Q: The target is a bacterial glyoxalase/bleomycin resistance protein/dioxygenase: MKRFHIALAVANLDDSIADYSRRLGQPPSAIVPGKYAMWRTDLLNFSINETPAQAGQLRHVGFEDDSAAAYSSSVDVNGLEWELFSAAEQDARIVSTYGKAVRSTPL

The starting nanobody, numbered sequentially, is: QVQLVESGGGVVQPGRSLRLSCAASGSISNIIRMGWYRQAPGKQRELVASIIPENGVTNYADSVKGRFTISRDNSKNTMYLQMNSLKPEDTAVYYCYAEVREEEGPFGSGRADYWGQGTQVTVSS

The predicted pose of the binder on its target:
């Protein structure tokens, strides 16, 4: 399974969770209160980080791909970072980064 | 965290040249983009030139194309701006700038901007 990944900076996590859940038609797959949220739809891995000074900025893009053996990234000619990772690796990194604050819904 | 220190500003006559330097220290392997901005009195800060360290791609403001050249010395972690054919309208404070990958999110994919203190360039007859 392969999803396109988008990461955005947002001003207020709770307001953004409400807005983006409505637009995407589902609640987040993972939430870290006050810090982070991520949705996995059929085609999209959409994540947000609460960084008010940079709200609305695209941080990076990439692919969630179950065949990826390890996380990797590169910078394109426009300075945009492209990531490659498996869903399992992303889940593990969310837990290792945020610990007990993670709330997730099994997919 | 990245620290940026500019040098090489000064007062010159029109048509002359200057070379600005920006020494970077700290977490310099996390720099995604570096460049120069300038701000004239009463004006907004504007991009002059930028470079992406990973692939060497450069970008220039239209007003400086053909006259200014951005480059890096990877061995010294120093970025340069060669300013040729200087004009009075190039008079400004020039700021070194870096866009840096920060440890934010599960893969460290946050971004932060860092600025130098600025160096004055004055072009007058």
């Amino acid at each position: 399974m392969k999803r396109f990944h988008i990461a955005l900076a947002v001003a207020n996590l709770d307001d953004s969770i409400a807005d983006y859940s409505r637009r995407l038609g589902q609640p987040p797959s993972a939430i870290v209160p006050g810090k982070y949220a991520m949705w996995r739809t059929d085609l999209l891995n959409f994540s947000i980080n609460e960084t008010p000074a940079q709200a609305g900025q695209l941080r990076h893009v990439g692919f969630e791909d179950d065949s990826a053996a390890a996380y990797s990234s590169s910078v394109d000619v426009n300075g945009l970072e492209w990531e490659l990772f498996s869903a399992a690796e992303q889940d593990a990194r969310i837990v290792s980064t945020y610990g007990k604050a993670v709330r997730s819904t099994p997919l | 965290q990245v620290q940026l220190v500019e040098s090489g500003g000064g007062v010159v006559q029109p048509g002359r040249s200057l070379r600005l330097s920006c020494a970077a220290s700290g977490s310099i392997s996390n720099i995604i983009r570096m460049g120069w901005y300038r701000q004239a009195p009463g004006k907004q800060r504007e991009l002059v030139a930028s470079i992406i360290p990973e692939n060497g791609v450069t970008n220039y403001a239209d007003s400086v194309k053909g006259r200014f050249t951005i480059s890096r010395d990877n061995s010294k972690n120093t970025m340069y701006l060669q300013m040729n054919s200087l004009k009075p309208e190039d008079t400004a404070v020039y700021y070194c700038y870096a866009e840096v990958r920060e440890e934010e999110g599960p893969f460290g994919s946050g971004r932060a901007d860092y600025w130098g203190q600025g160096t004055q360039v004055t072009v007058s007859s």

A: All structures and binding outcomes here are computed predictions, not measurements.

Q: What do E102L and S109G do in the binder's CDR3?

A: Glu102 has no stable contact, while Ser109 rests against and hydrogen-bonds to the target's His60. The pair is predicted to improve binding and becomes the current lead. Both new residues only graze the target, but the binder's Gly108 gains a backbone hydrogen bond to the target's Arg59, and its Arg111 trades one with Gln54 for one with Gln57. Glycine may let the loop settle differently, though neither replacement is tested alone.

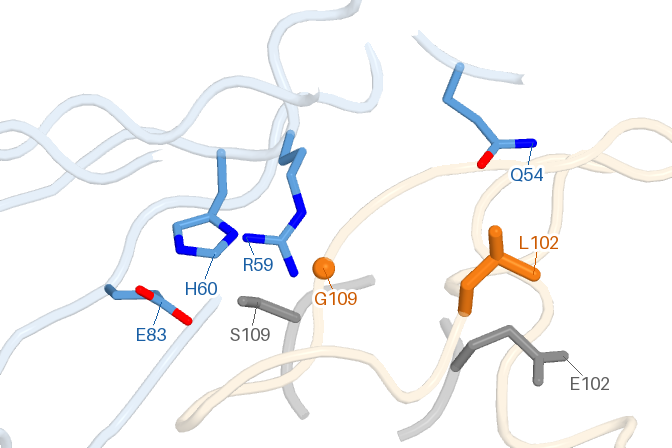
S109G and E102L are shown near the target's Gln54, Arg59 and His60, with old side chains gray, new ones orange and target residues blue. Each close-up shows one of several predicted models, with close polar atoms joined by dashes; the description keeps to bonds found in a majority of the models.

Q: What about E54I in CDR2, with G110S and R111S in CDR3?

A: Glu54 lies against the target's Ser74 and Val75, hydrogen-bonding to the latter's backbone. Gly110 skims Gln57 and Arg59, and Arg111 hydrogen-bonds to Gln57 and the Gly79 backbone. Predicted binding is sharply reduced, and no reliable binding mode emerges. Disturbing polar anchors in two loops at once may be responsible.

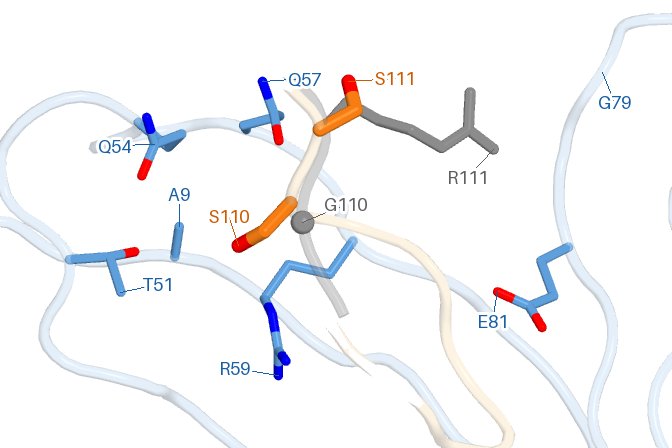
R111S and G110S are overlaid on the earlier pose, near the target's Gln57, Arg59 and Gly79.

Q: Suppose two CDR3 glutamates are shortened, with E103D and E104D?

A: Glu103 has no lasting contact, and Glu104's backbone hydrogen-bonds to the target's Arg59. This variant outperforms in silico and takes over as the current lead. Asp103 stays free, but Asp104 forms a salt bridge with Arg59, sits against Thr51 and bonds through its backbone to Asn49. The binder's Gly108 also gains a backbone bond to the target's Glu83. The shorter acid at 104 probably places its charge better, although the replacements are not separated.

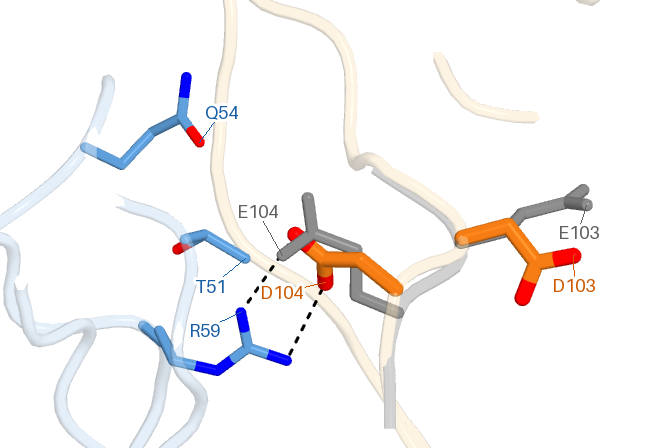
E104D and E103D appear with the target's Thr51, Gln54 and Arg59.

Q: How do G105Y, G109N and G110L fare?

A: These CDR3 glycines all brush the target's Arg59, with Gly105 also near Tyr98 and Gly109 near His60. The result is a large predicted loss, with the binder no longer placed convincingly. Glycine allows close approaches and unusual backbone angles, either of which this loop may need.

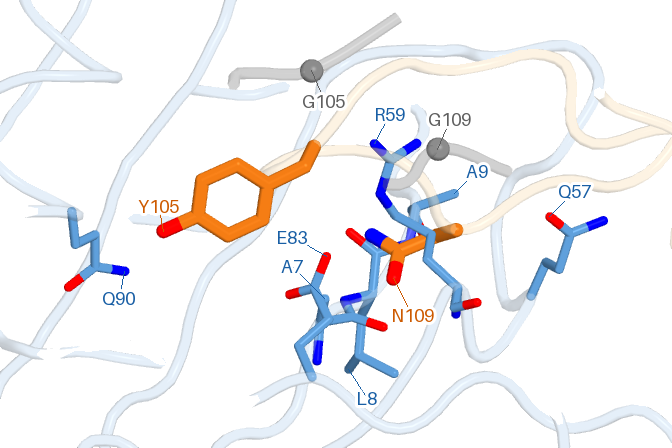
G105Y and G109N are laid onto the earlier pose, beside the target's Gln57, Arg59 and Glu83.

Q: And E54G, G109S and R111L together?

A: Glu54 bonds to the target's Val75 backbone, Gly109 skims Arg59 and His60, and Arg111 links Gln57 and Gly79. The variant is predicted to bind far more weakly and has no dependable pose. The starting design accommodates serine at 109, so the other two replacements are likelier causes.

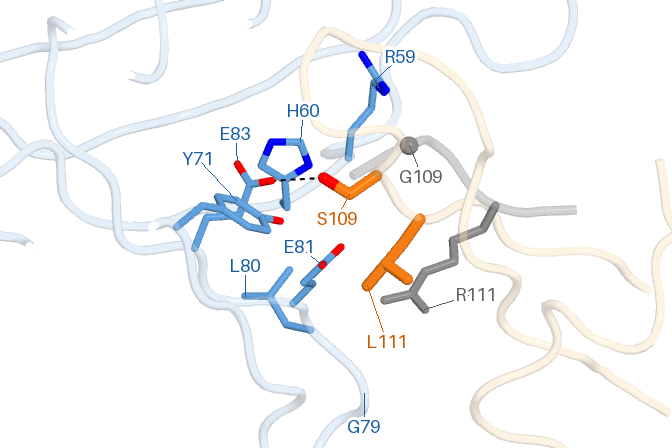
R111L and G109S are shown with the target's Arg59, His60, Gly79 and Glu81.

Q: What if G109S comes with R33G in CDR1 and N55S in CDR2?

A: Besides Gly109's light contacts, this affects hydrogen bonds to the target's backbone, from Arg33 to Asn78 and from Asn55 to Val75 and Asp76. Predicted binding falls steeply, leaving the placement uncertain. Glycine has no side chain to offer such a bond, and serine may be too short.

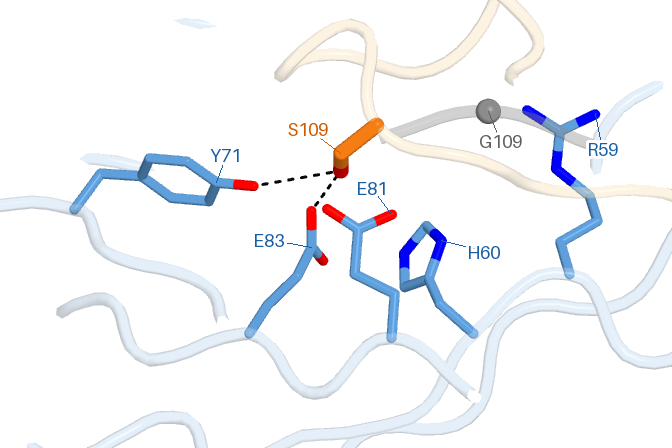
G109S is shown near the target's Arg59, His60 and Glu83.

Q: What happens when proline and glycine trade places in CDR3, through P106G and G110P?

A: Pro106 nestles among the target's Tyr36, Arg93, Ile94 and Tyr98, with a backbone bond to Arg93, while Gly110 makes only glancing contact. The swap is predicted to impair binding. Pro110 meets Gln54, but Gly106 hardly engages, and the binder's Phe107 loses the target's Phe85 and Glu89. The proline ring at 106 probably both fills a hydrophobic site and positions its neighbour.

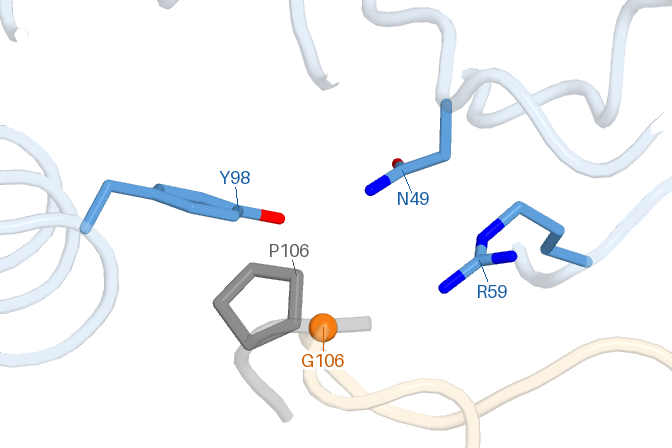
P106G is shown near the target's Asn49, Arg59 and Tyr98, with the old binder laid onto the new pose.

Q: How about R33K, N55M and R101N?

A: Arg33 and Asn55 bond to the target's backbone at Asn78 and at Val75 and Asp76, and Arg101 in CDR3 forms a salt bridge with Glu81. The variant underperforms badly in silico, without a trustworthy pose. Lysine keeps arginine's charge but not its geometry, methionine lacks an amide, and asparagine cannot form a salt bridge. Any of these could matter.

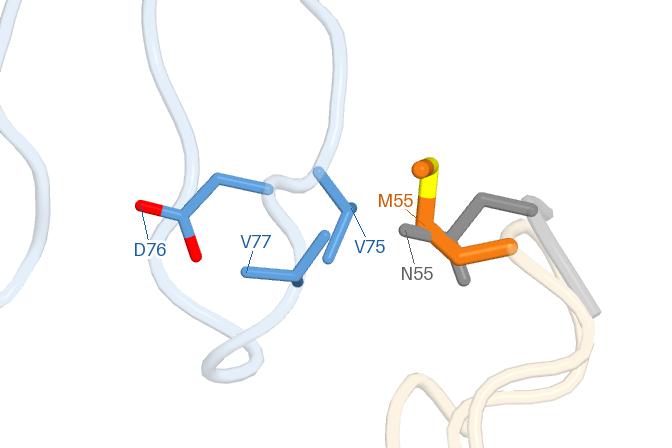
N55M appears beside the target's Val75, Asp76 and Val77.

Q: What comes of I32L in CDR1, with F107L and G108F in CDR3?

A: Ile32 leans on the target's Val75 and Gly79. Phe107 fits among Tyr71, Phe85, Glu89, Gln90 and Arg93, and Gly108's backbone bonds to Arg59 and Glu83. Predicted binding is greatly reduced. Leu32 scarcely reaches its partners, Leu107 loses Glu89, and Phe108 bonds to His60 in place of Arg59. The binder's Arg33 and Pro106 lose hydrogen bonds too, suggesting that the altered shapes unsettle both loops.

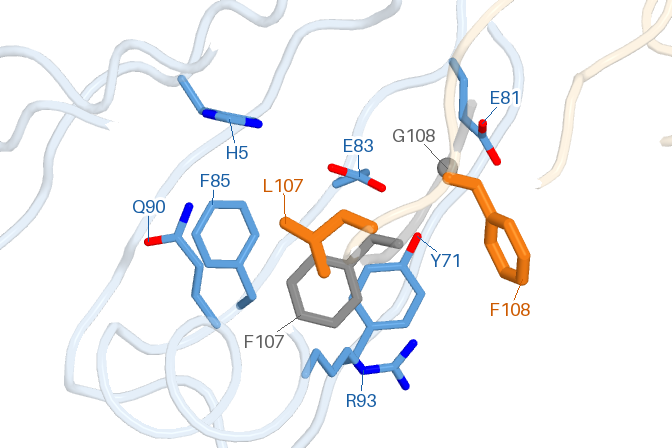
F107L and G108F are shown among the target's Tyr71, Glu83, Phe85, Gln90 and Arg93.

Q: And replacing two arginines, with R33S and R111G?

A: Both donate hydrogen bonds to the target's backbone, Arg33 at Asn78 and Arg111 at Gly79. A large predicted loss follows, and no credible complex forms. Their long side chains may jointly hold this stretch of the target, which such small residues could not reach.

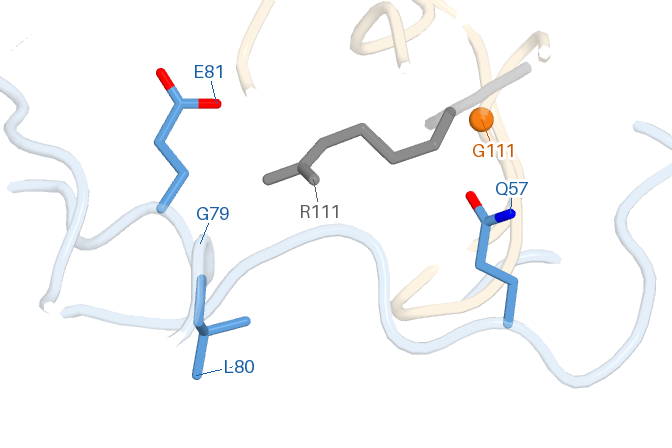
R111G is overlaid on the earlier pose, near the target's Gln57, Gly79 and Glu81.

Q: What do G108A and G110D do?

A: Gly108 bonds through its backbone to the target's Arg59 and Glu83, and Gly110 skims Gln57 and Arg59. This variant is predicted to bind more weakly. Ala108 contacts His60 and Glu81, and Asp110 gains a hydrogen bond to Thr51 and a salt bridge with Arg59. However, the binder's Pro106 loses the target's Tyr36 and Ile94, and its Asp104 loses Asn49. The new contacts seem to come at the cost of the loop's seating.

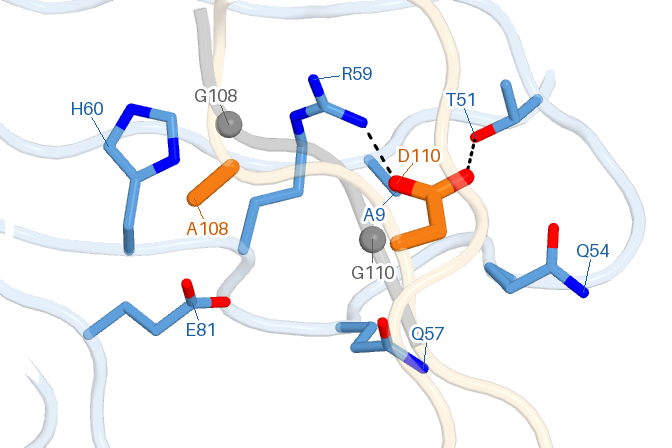
G108A and G110D appear with the target's Thr51, Arg59, His60 and Glu81.

Q: How do D104W and G109Q compare with the current lead?

A: Asp104 pairs with the target's Arg59 and touches Asn49 and Thr51, while Gly109 grazes Arg59 and His60. They are predicted to impair binding severely. Trp104 lies against Thr51 and Gln54 without the salt bridge, Gln109 adds only faint contacts, and the binder's Gly108 and Arg111 lose backbone bonds. Bulk appears a poor substitute for charge pairing here.

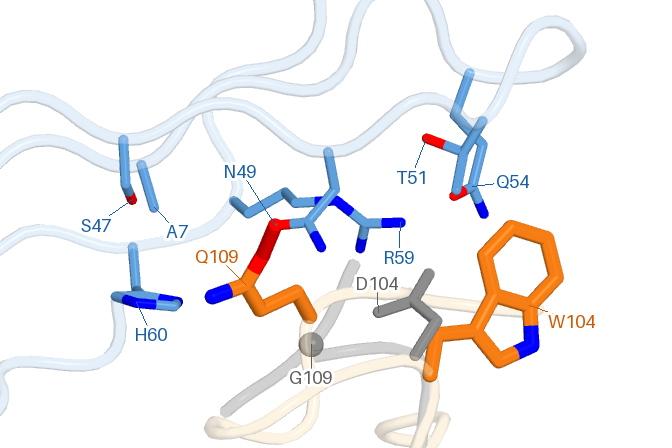
D104W and G109Q are shown near the target's Asn49, Thr51, Gln54 and Arg59.

Q: What about R101H with G110A?

A: Arg101 makes the salt bridge to the target's Glu81, and Gly110 sits lightly by Gln57 and Arg59. Predicted binding is reduced. His101 manages a hydrogen bond to Glu81 but no salt bridge, and Ala110 meets Gln54. Histidine's shorter, mostly neutral side chain may explain this, though every variant replacing Gly110 also underperforms.

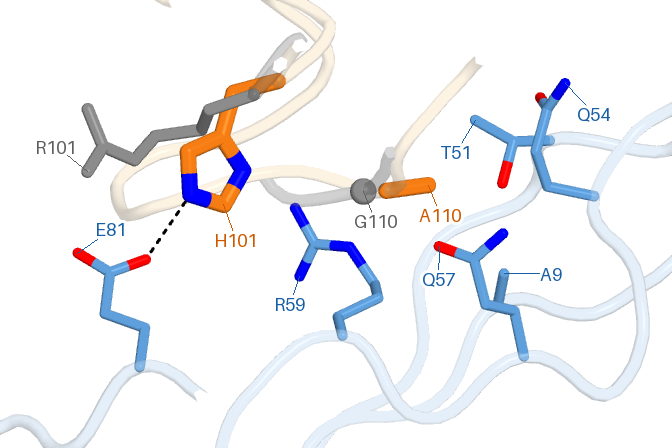
G110A and R101H appear with the target's Gln54, Arg59 and Glu81.

Q: And G105R with R111S?

A: Gly105 passes close to the target's Asn49, Arg59, Thr97 and Tyr98, while Arg111 bonds to Gln57 and Gly79. The predicted loss is large, and the pose is unresolved. Arginine at 105 may crowd the site or be repelled by Arg59, and serine at 111 probably cannot reach Gly79.

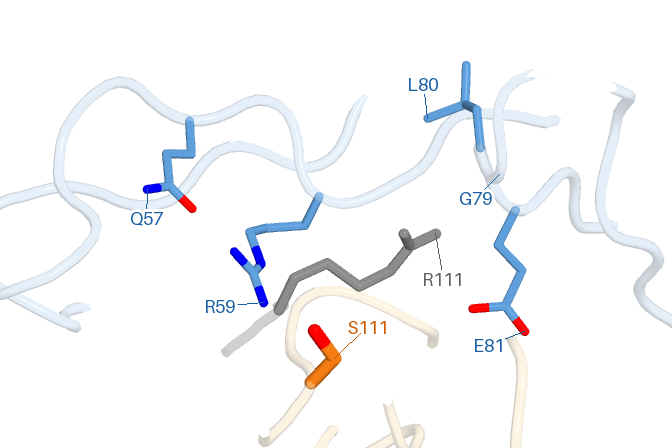
R111S is shown beside the target's Gln57, Gly79 and Glu81.

Q: What is the effect of P53I in CDR2, with A112E and D113I in CDR3?

A: None of the original residues touches the target consistently. The variant is predicted to bind more tightly and becomes the current lead. The new residues also stay clear, and the binder's Ile32 loses the target's Gly79, so contacts do not explain the gain. An effect on loop shape is possible.

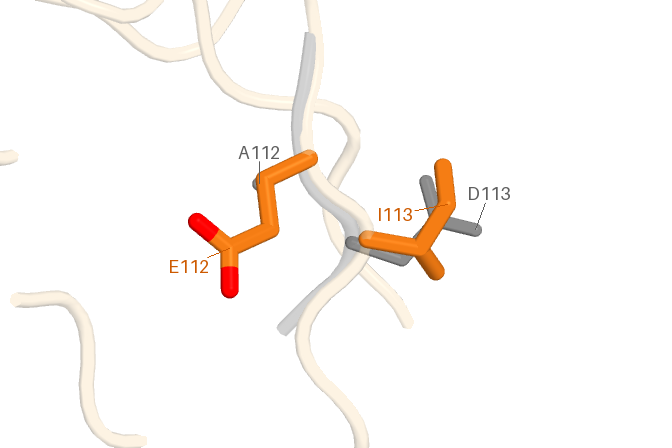
A112E and D113I are shown, with no target residue close enough to draw.

Q: How do I52H and G109L fare?

A: Ile52 in CDR2 covers the target's Val77, Asn78 and Gly79, and Gly109 brushes Arg59 and His60. Predicted binding drops heavily, with no well-defined placement. Polar histidine may suit the Val77 surface poorly, and leucine may crowd the CDR3 loop.

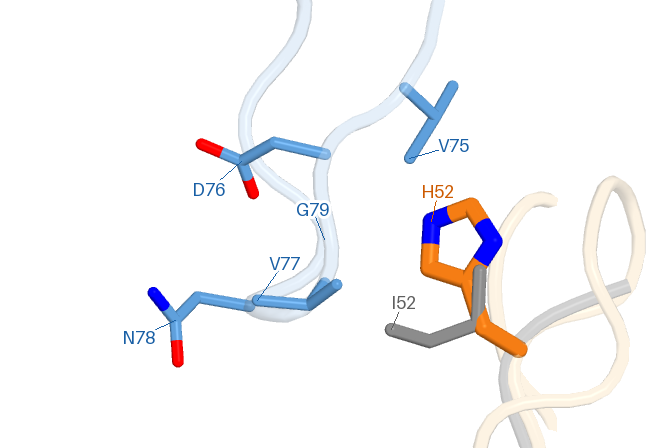
I52H is laid onto the earlier pose, beside the target's Val77, Asn78 and Gly79.

Q: What about E54H and G108Y?

A: Glu54 contacts the target's Ser74 and Val75, and Gly108's backbone now bonds to Arg59, His60 and Glu83. The pair underperforms by a wide margin in silico. His54 only grazes Val75, and Tyr108 leans on Glu81 but keeps just the His60 bond. As in the other variants at 108, a side chain seems to disturb the backbone's fit.

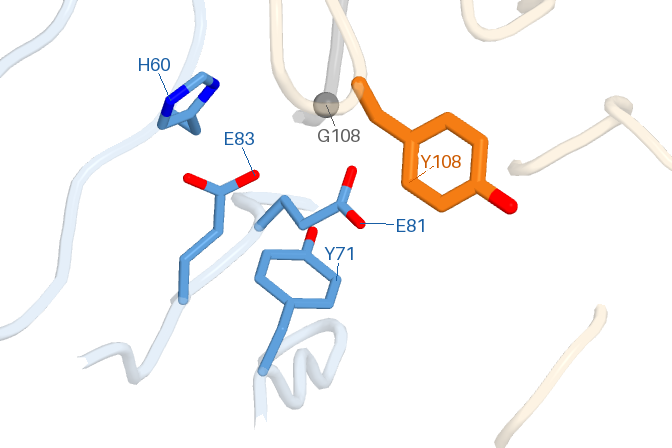
G108Y appears with the target's His60, Tyr71, Glu81 and Glu83.

Q: Which design is best overall?

A: It carries P53I, E102L, E103D, E104D, S109G, A112E and D113I. Its predicted binding is greatly improved over the start, with moderate confidence in the interface. Its sequence is: QVQLVESGGGVVQPGRSLRLSCAASGSISNIIRMGWYRQAPGKQRELVASIIIENGVTNYADSVKGRFTISRDNSKNTMYLQMNSLKPEDTAVYYCYAEVRLDDGPFGGGREIYWGQGTQVTVSS

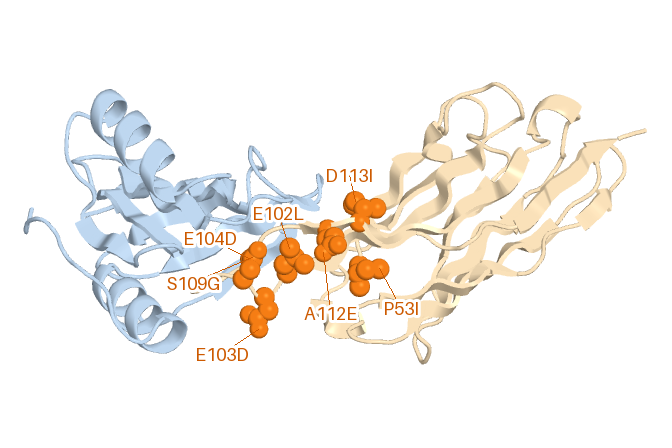
The final complex shows the target in pale blue, the binder in pale orange and side chains changed from the start as orange spheres.

Q: What does this target want from a binder?

A: The predictions favor a CDR3 with Pro106 against the target's Tyr36, Ile94 and Tyr98, and aromatic Phe107 among Tyr71, Phe85 and Arg93. They favor complementary charges, with the binder's Asp104 facing the target's Arg59 and its Arg101 facing Glu81. Along the target's Ser74 to Gly79 stretch, they favor hydrophobic contact from the binder's Ile32, Ile52 and Val57, and hydrogen bonds to the backbone from its Arg33, Glu54, Asn55 and Arg111.

They disfavor removing those polar anchors or adding side chains to the binder's glycines at 105, 108, 109 and 110, even when new contacts appear. Because the replacements all come in groups, these preferences at individual positions remain inferences.